Side-chain chemistry at a nanobody interface with a DUF739 family protein

A surface that mixes charged and nonpolar groups sets a binder two competing tasks. It must cover the hydrocarbon, and it must compensate the polar groups for any water it displaces. The site considered here, on a DUF739 family protein from Dysosmobacter, poses this problem across helices and adjoining loops, where leucine, alanine and tyrosine lie among arginines and acidic residues. The binder is a nanobody of 120 residues.

The target sequence, which may be a single domain of the protein, is: MKIPRYGKLSARLRELGLSQTDLAYALHLSPGAISQRMQGNTAWNIEEMYRTMELCRISPEEMHIYFPDPATQRGRRSA

The starting nanobody is: QVQLQESGGGLVQAGGSLRLSCAASGSISSISLLGWYRQAPGKEREQVAGISSNGLTFYADSVKGRFTISRDNDTVYLQMNSLKPEDTAVYYCAAKLPRTSPSSRPRRYWGQGTQVTVSS

Folding the sequences together gives this model.
Amino acid sequence: MKIPRYGKLSARLRELGLSQTDLAYALHLSPGAISQRMQGNTAWNIEEMYRTMELCRISPEEMHIYFPDPATQRGRRSA
Amino acid sequence: QVQLQESGGGLVQAGGSLRLSCAASGSISSISLLGWYRQAPGKEREQVAGISSNGLTFYADSVKGRFTISRDNDTVYLQMNSLKPEDTAVYYCAAKLPRTSPSSRPRRYWGQGTQVTVSS
Repeated sequence: MKIPRYGKLSARLRELGLSQTDLAYALHLSPGAISQRMQGNTAWNIEEMYRTMELCRISPEEMHIYFPDPATQRGRRSA
Repeated sequence: QVQLQESGGGLVQAGGSLRLSCAASGSISSISLLGWYRQAPGKEREQVAGISSNGLTFYADSVKGRFTISRDNDTVYLQMNSLKPEDTAVYYCAAKLPRTSPSSRPRRYWGQGTQVTVSS
């Protein structure tokens, strides 16, 4: 089973009364594109991460909780 | 628990401008997202613009560059410039608030709507 990398982010959205659709709209992405990112199948770019943090009231110090370092799972950004 | 009251709608000529206001009252200190939606006859309600509690703004493609959302405490505004007949709709203010517990239903509140009519 794939570890749910973005489970904390999903829980934060739910806590705030927001949906993945709200996030898709805020990032100017389709619902499918957001779903792929939340599943860990496509990468987030830095702008998308910061806009998500703004929407979800996530501080820079908390970024690693919601966007875990992919290095333990061979992250694409390590190139 | 949250009440939303829209104002500022009306009849305007194409190319004109309107400014919608939405006053929020009640338990408003924790609103997660404020936004404007619109519904034209025979169409589904669609999001037009949103503003987060931290001031992040976003827009539908159809209005980007023409509409501006802003917020002053518990009032949200939609400045609508360069209006087109296609913008004719009932405009609704909406608020989304945090859940009160993990198992509670999401809290979303709607205003009564304000008619915007753009004549050619």

Residues are numbered sequentially along each chain, not by an antibody convention. All structures and shifts in binding described here are computed predictions, not experimental observations. Each candidate carries one change to the template, meaning the best design up to that point, and is judged against it.

Our model estimates that S53D, in CDR2, leaves binding about the same. The binder's S53 forms a hydrogen bond with R57 in a target loop, whereas aspartate lies against that arginine and forms a salt bridge. Charge pairing may gain little here because both charges must give up some water, and the serine already offers a polar partner. The template keeps S53.

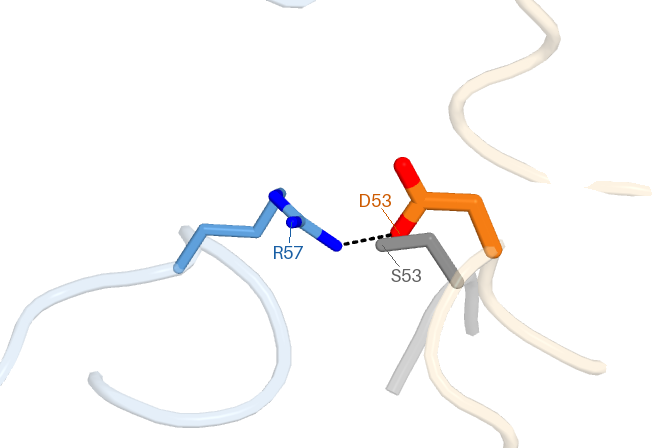
S53D beside the target's R57, with the old side chain in gray, the new one in orange and the target in blue. These views use one predicted model apiece and draw its polar contacts as dashes; the text counts only contacts that most of the models share.

In the L56T variant, the binder's predicted hold on the target is weaker. This CDR2 leucine rests against the target's helical residues R51, E54 and L55. Threonine gives up that packing for a hydrogen bond to E54. Arginine and glutamate have hydrocarbon stems beneath their charged tips, and covering these and the neighboring leucine appears to be worth more than the new bond. L56 stays.

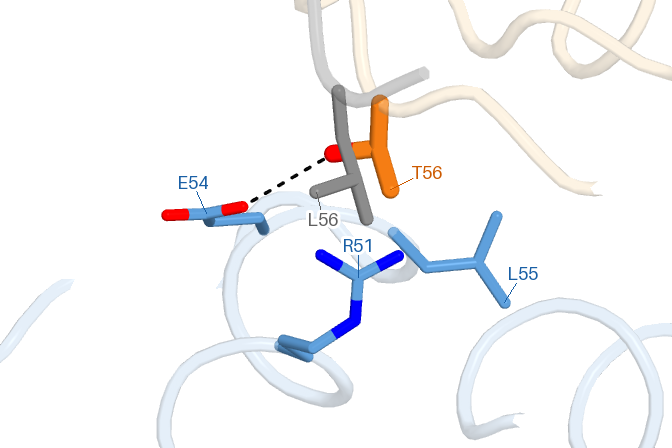
L56T with the target's R51, E54 and L55.

S103Y, in CDR3, makes essentially no difference to computed binding. The serine only grazes the target's R14, and the tyrosine finds no lasting contact at all. An aromatic ring can stack against arginine, but this one evidently does not settle there, and the change is not carried forward.

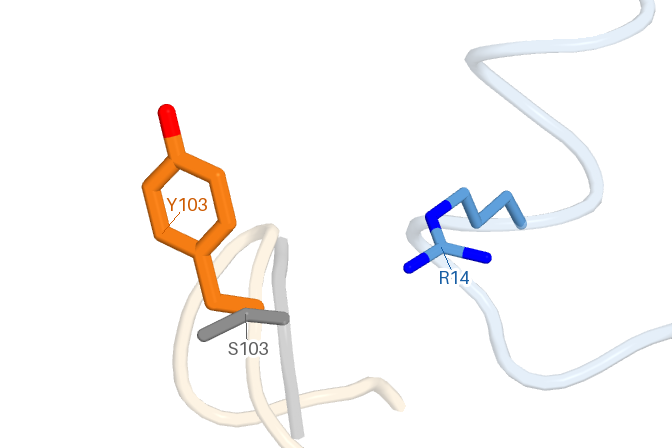
S103Y with the target's R14.

L97G, compared with the template, is predicted to reduce affinity. Leucine and glycine at this CDR3 position both make only marginal contact with the target's L16 and G17, and the binder's P106 even gains packing on G17. The contacts therefore do not explain the loss. Glycine may loosen the loop or remove support within the nanobody itself. The leucine is retained.

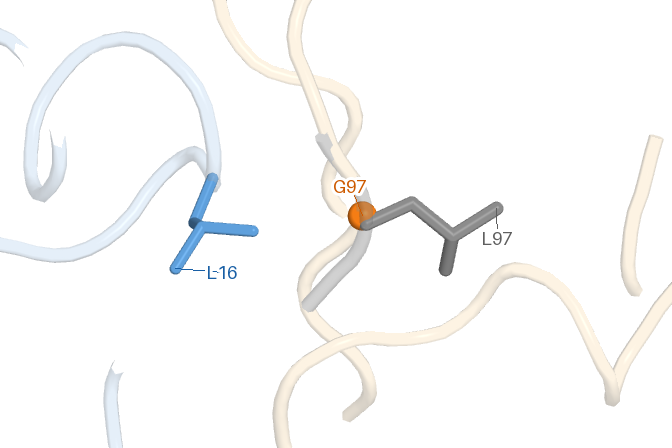
L97G with the target's L16.

The model estimates that F58N, in CDR2, diminishes binding. The phenylalanine ring lies across Y25 and A26 on a target helix, while asparagine reaches only Y25. A short, polar amide is probably a poor cover for an aromatic ring and a methyl group. The template is unchanged.

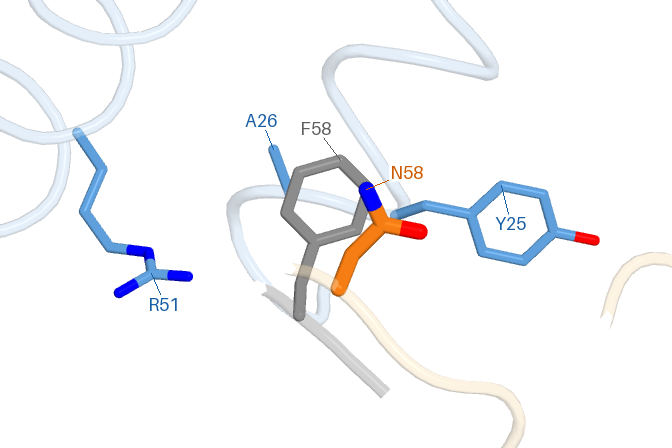
F58N with the target's Y25, A26 and R51.

With F58W, the binder's hold on the target is predicted to be stronger. Tryptophan preserves the packing on the target's Y25 and A26 and extends to its L55, which the binder's L56 ceases to contact. The larger indole ring seems to join these nonpolar groups under one continuous surface, more than repaying what the leucine gives up. This candidate becomes the template.

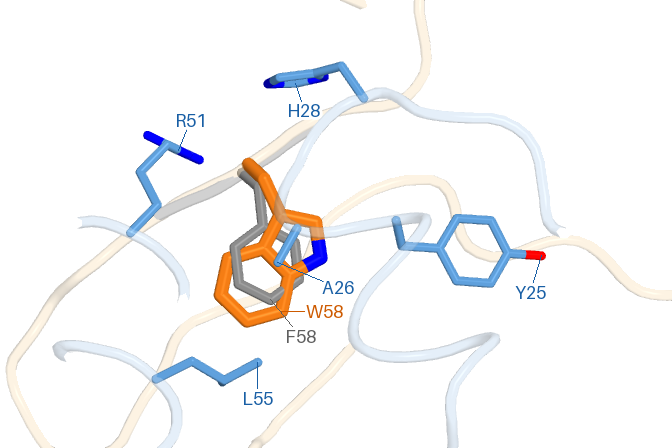
F58W with the target's Y25, A26, H28, R51 and L55.

W58Y makes predicted binding weaker. Tyrosine still covers the target's Y25 and A26 but falls short of L55, which returns to the binder's L56. The backbone hydrogen bond from the binder's S30 to the target's R57 is also lost. Aromatic character alone apparently cannot replace the breadth of the indole, so W58 remains.

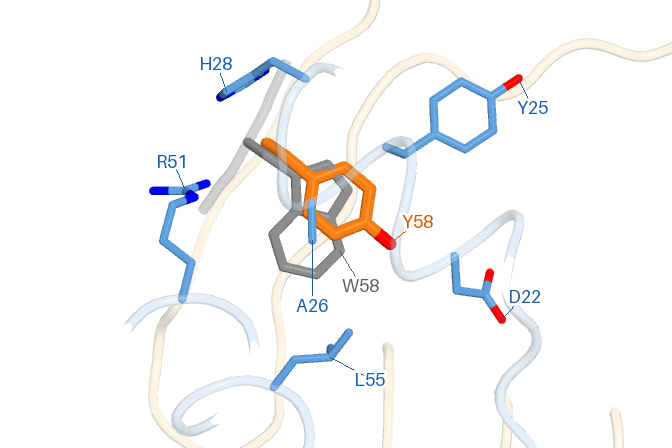
W58Y with the target's D22, Y25, A26, H28, R51 and L55.

Relative to the template, W58V is expected to lower affinity. Valine likewise touches the target's Y25 and A26 without reaching L55, and contacts shift elsewhere. The binder gains a hydrogen bond from Q47 to D22, and packing of A60 on Y25 and of L56 on L55. It loses the backbone hydrogen bonds of S30 and T57 to the target's R57 and R51, respectively, along with the packing of K96 on the target's L18. The binder seems to resettle around the smaller side chain without recovering what tryptophan provides, and the change is discarded.

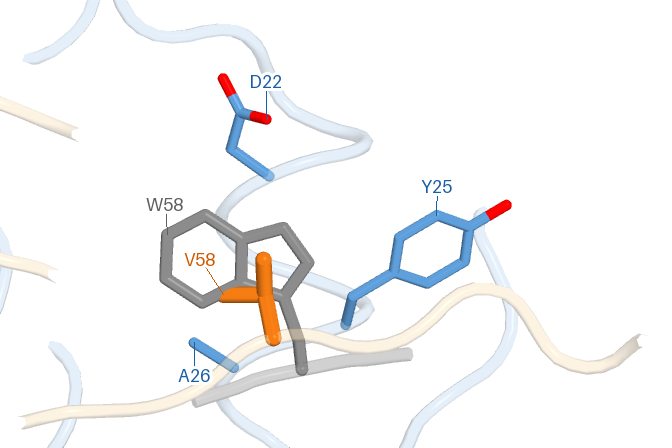
W58V with the target's D22, Y25 and A26, the old binder being superimposed on the new pose.

Our model estimates that L33A, in CDR1, greatly diminishes binding. The leucine sits against the target's L18 and D22, whereas alanine scarcely reaches L18. Hydrogen bonds disappear elsewhere too, between the binder's S30 and the target's R57, and from the binder's R99 and P102 to the target's R14. New packing of the binder's L56 on L55 and P106 on G17 does not compensate. Such widespread effects suggest that L33 both covers nonpolar surface and helps seat the neighboring loops. It is kept.

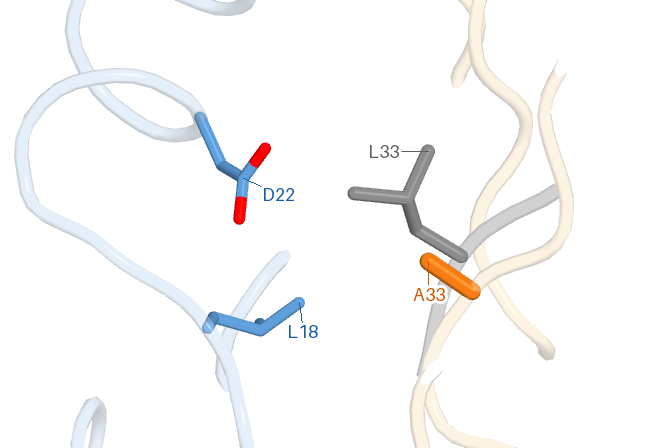
L33A with the target's L18 and D22.

In the W58Q variant, the modelled hold on the target is weaker. Of the surface that tryptophan covers, glutamine retains only the target's Y25, much as asparagine does. The binder's L56 regains the target's L55, but its T57 loses the backbone bond to R51 and its K96 leaves L18. This again suggests a preference for broad nonpolar coverage, and the template keeps tryptophan.

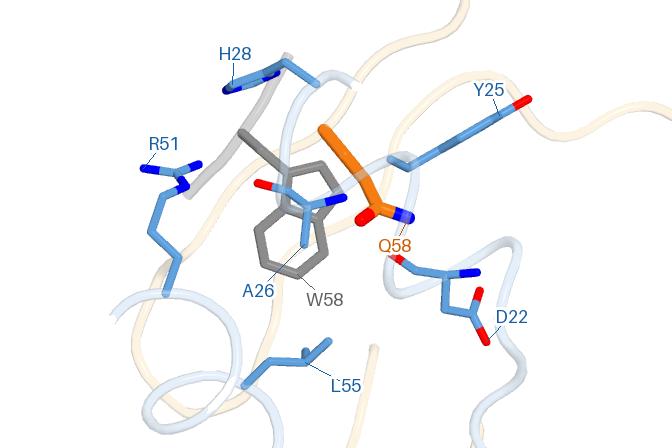
W58Q with the target's D22, Y25, A26, H28, R51 and L55.

T57I, in CDR2, leaves predicted binding much as it is. The threonine's backbone hydrogen bond to the target's R51 gives way to a glancing contact, while the binder's L56 picks up the target's L55. Either these effects offset one another or neither matters much. T57 stays in the template.

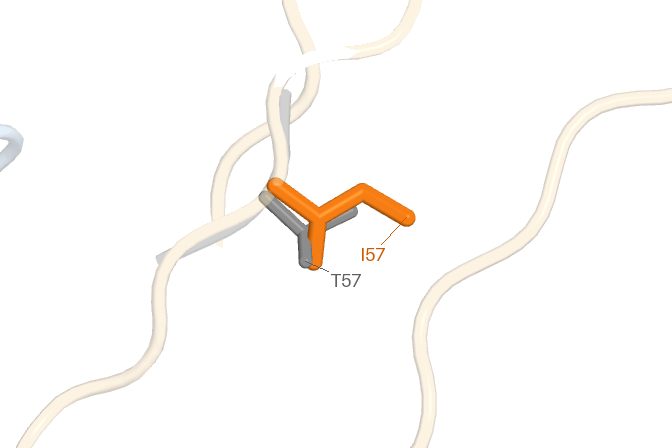
T57I, with no target residue near enough to be drawn.

L56I, compared with the template, is predicted to reduce affinity. Here the leucine packs against the target's R51 and E54, and isoleucine shifts to E54 and L55. The binder also loses the S30 backbone bond to the target's R57 and the K96 contact with its L18. Isoleucine and threonine both branch next to the backbone and both lose R51, which suggests that the shape of leucine matters as well as its nonpolar character. L56 is retained.

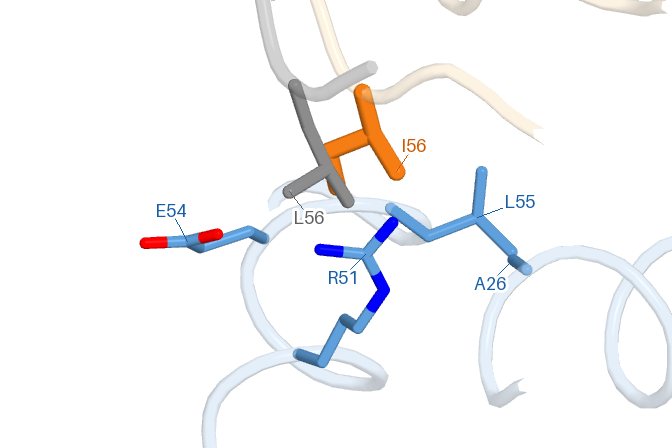
L56I with the target's A26, R51, E54 and L55.

The model estimates that I31F, in CDR1, boosts binding. Both residues form a hydrogen bond to the target's R57 through the backbone, so the contacts offer no explanation. The ring might stabilize the conformation of the loop, although this is conjecture. The candidate becomes the new template.

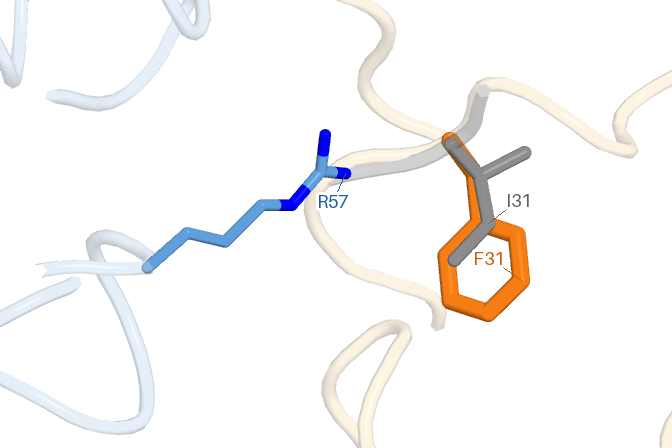
I31F with the target's R57.

In the P98F variant, the binder's predicted hold is far weaker, though the model cannot place this candidate reliably on the target. The CDR3 proline rests on the target's L16, and no trustworthy contacts can be assigned to its replacement. Phenylalanine may be too bulky for the space, or the loop may need the backbone restraint that proline supplies. P98 remains.

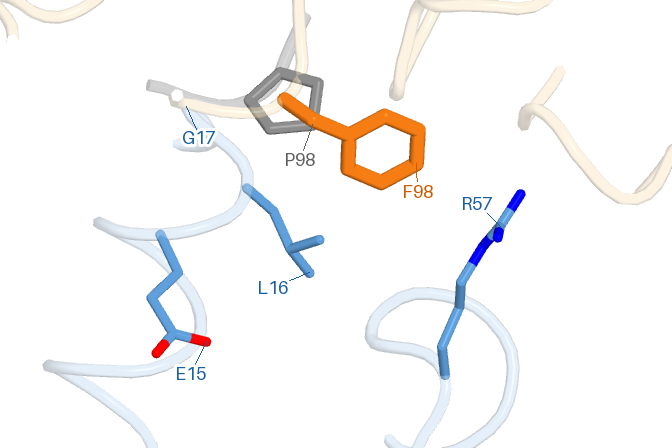
P98F with the target's E15, L16, G17 and R57.

F31E makes computed binding much weaker, again with no dependable arrangement of the complex. Phenylalanine bonds through its backbone to the target's R57, and a nearby arginine might seem a natural partner for glutamate. Since isoleucine and phenylalanine both support a bound structure, however, the position may need a nonpolar side chain, although the uncertain model cannot establish why. The template keeps F31.

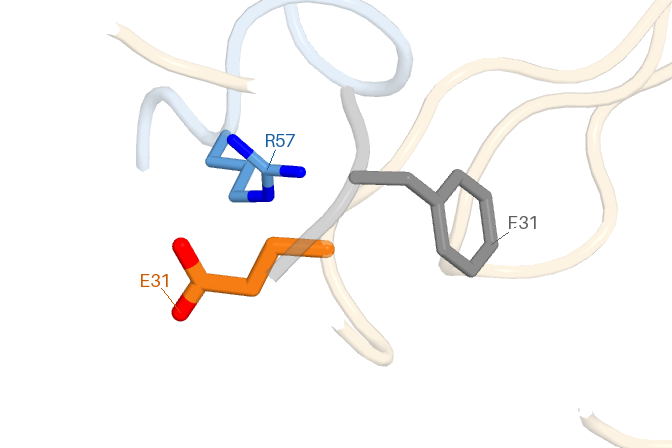
F31E with the target's R57.

R108H, in CDR3, is predicted to enhance affinity relative to the template. Arginine has no persistent contact with the target, whereas histidine forms a hydrogen bond to the backbone of the target's G17. Glycine leaves its backbone accessible, and a compact ring may hold a bond there more readily than a long, flexible side chain can. The change is carried forward.

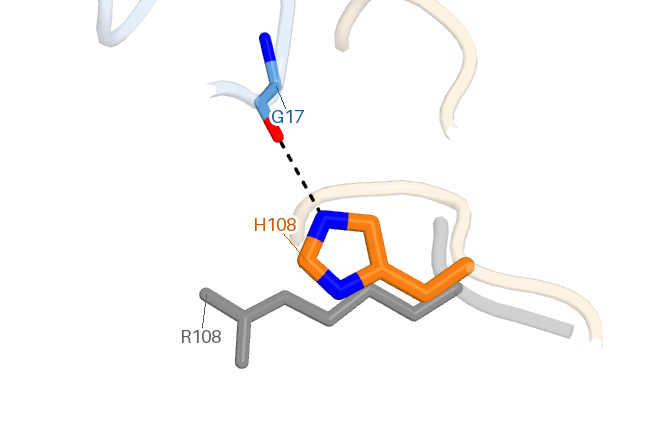
R108H with the target's G17.

Our model estimates that N54T, in CDR2, does not appreciably alter binding. The binder's asparagine forms a hydrogen bond to the backbone of the target's E54 and packs against that residue. Threonine preserves the backbone bond and trades the packing for a bond to the glutamate side chain. The exchange appears roughly even, and N54 is kept.

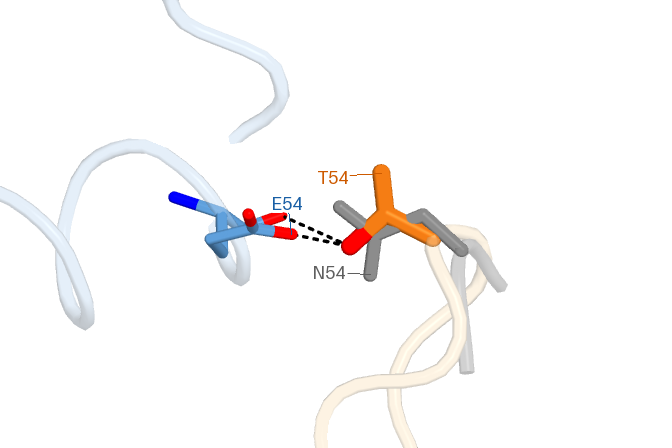
N54T with the target's E54.

The best design overall combines F58W, I31F and R108H. It is predicted to bind far better than the starting nanobody, and its interface is modelled with confidence.

Its sequence is: QVQLQESGGGLVQAGGSLRLSCAASGSISSFSLLGWYRQAPGKEREQVAGISSNGLTWYADSVKGRFTISRDNDTVYLQMNSLKPEDTAVYYCAAKLPRTSPSSRPRHYWGQGTQVTVSS

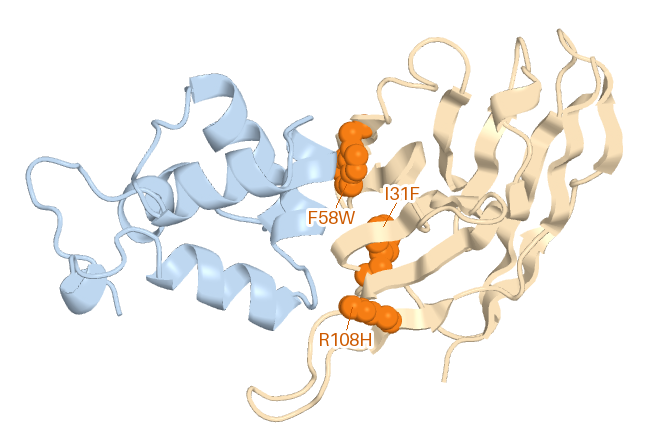
The final complex, with the target in pale blue, the binder in pale orange and the side chains that differ from the start as orange spheres.

The predictions favor a binder that covers this target's nonpolar surface with closely fitting side chains. That means tryptophan at position 58 to span the target's Y25, A26 and L55, leucine at 33 against its L18 and D22, and leucine at 56 against its R51. In CDR3, they favor proline at 98 on the target's L16 and histidine at 108 to bond with the backbone of its G17. Phenylalanine at 31 and leucine at 97 are also preferred, for reasons the contacts leave open. Small polar residues suffice at binder positions 53 and 54, facing the target's R57 and E54. The final model further includes a salt bridge from the binder's K96 to the target's D22, and contacts of the binder's S32, Q47 and R99 with L16, Y25 and R14, respectively, though none of these binder positions is varied here.

The predictions disfavor shrinking the side chain at binder positions 33 or 58, branching next to the backbone at 56, glycine at 97 and, with less structural certainty, a bulky ring at 98 or an acid at 31. They also give no reason to trade good packing for an extra hydrogen bond, or to expect a gain merely from placing a negative charge beside the target's R57.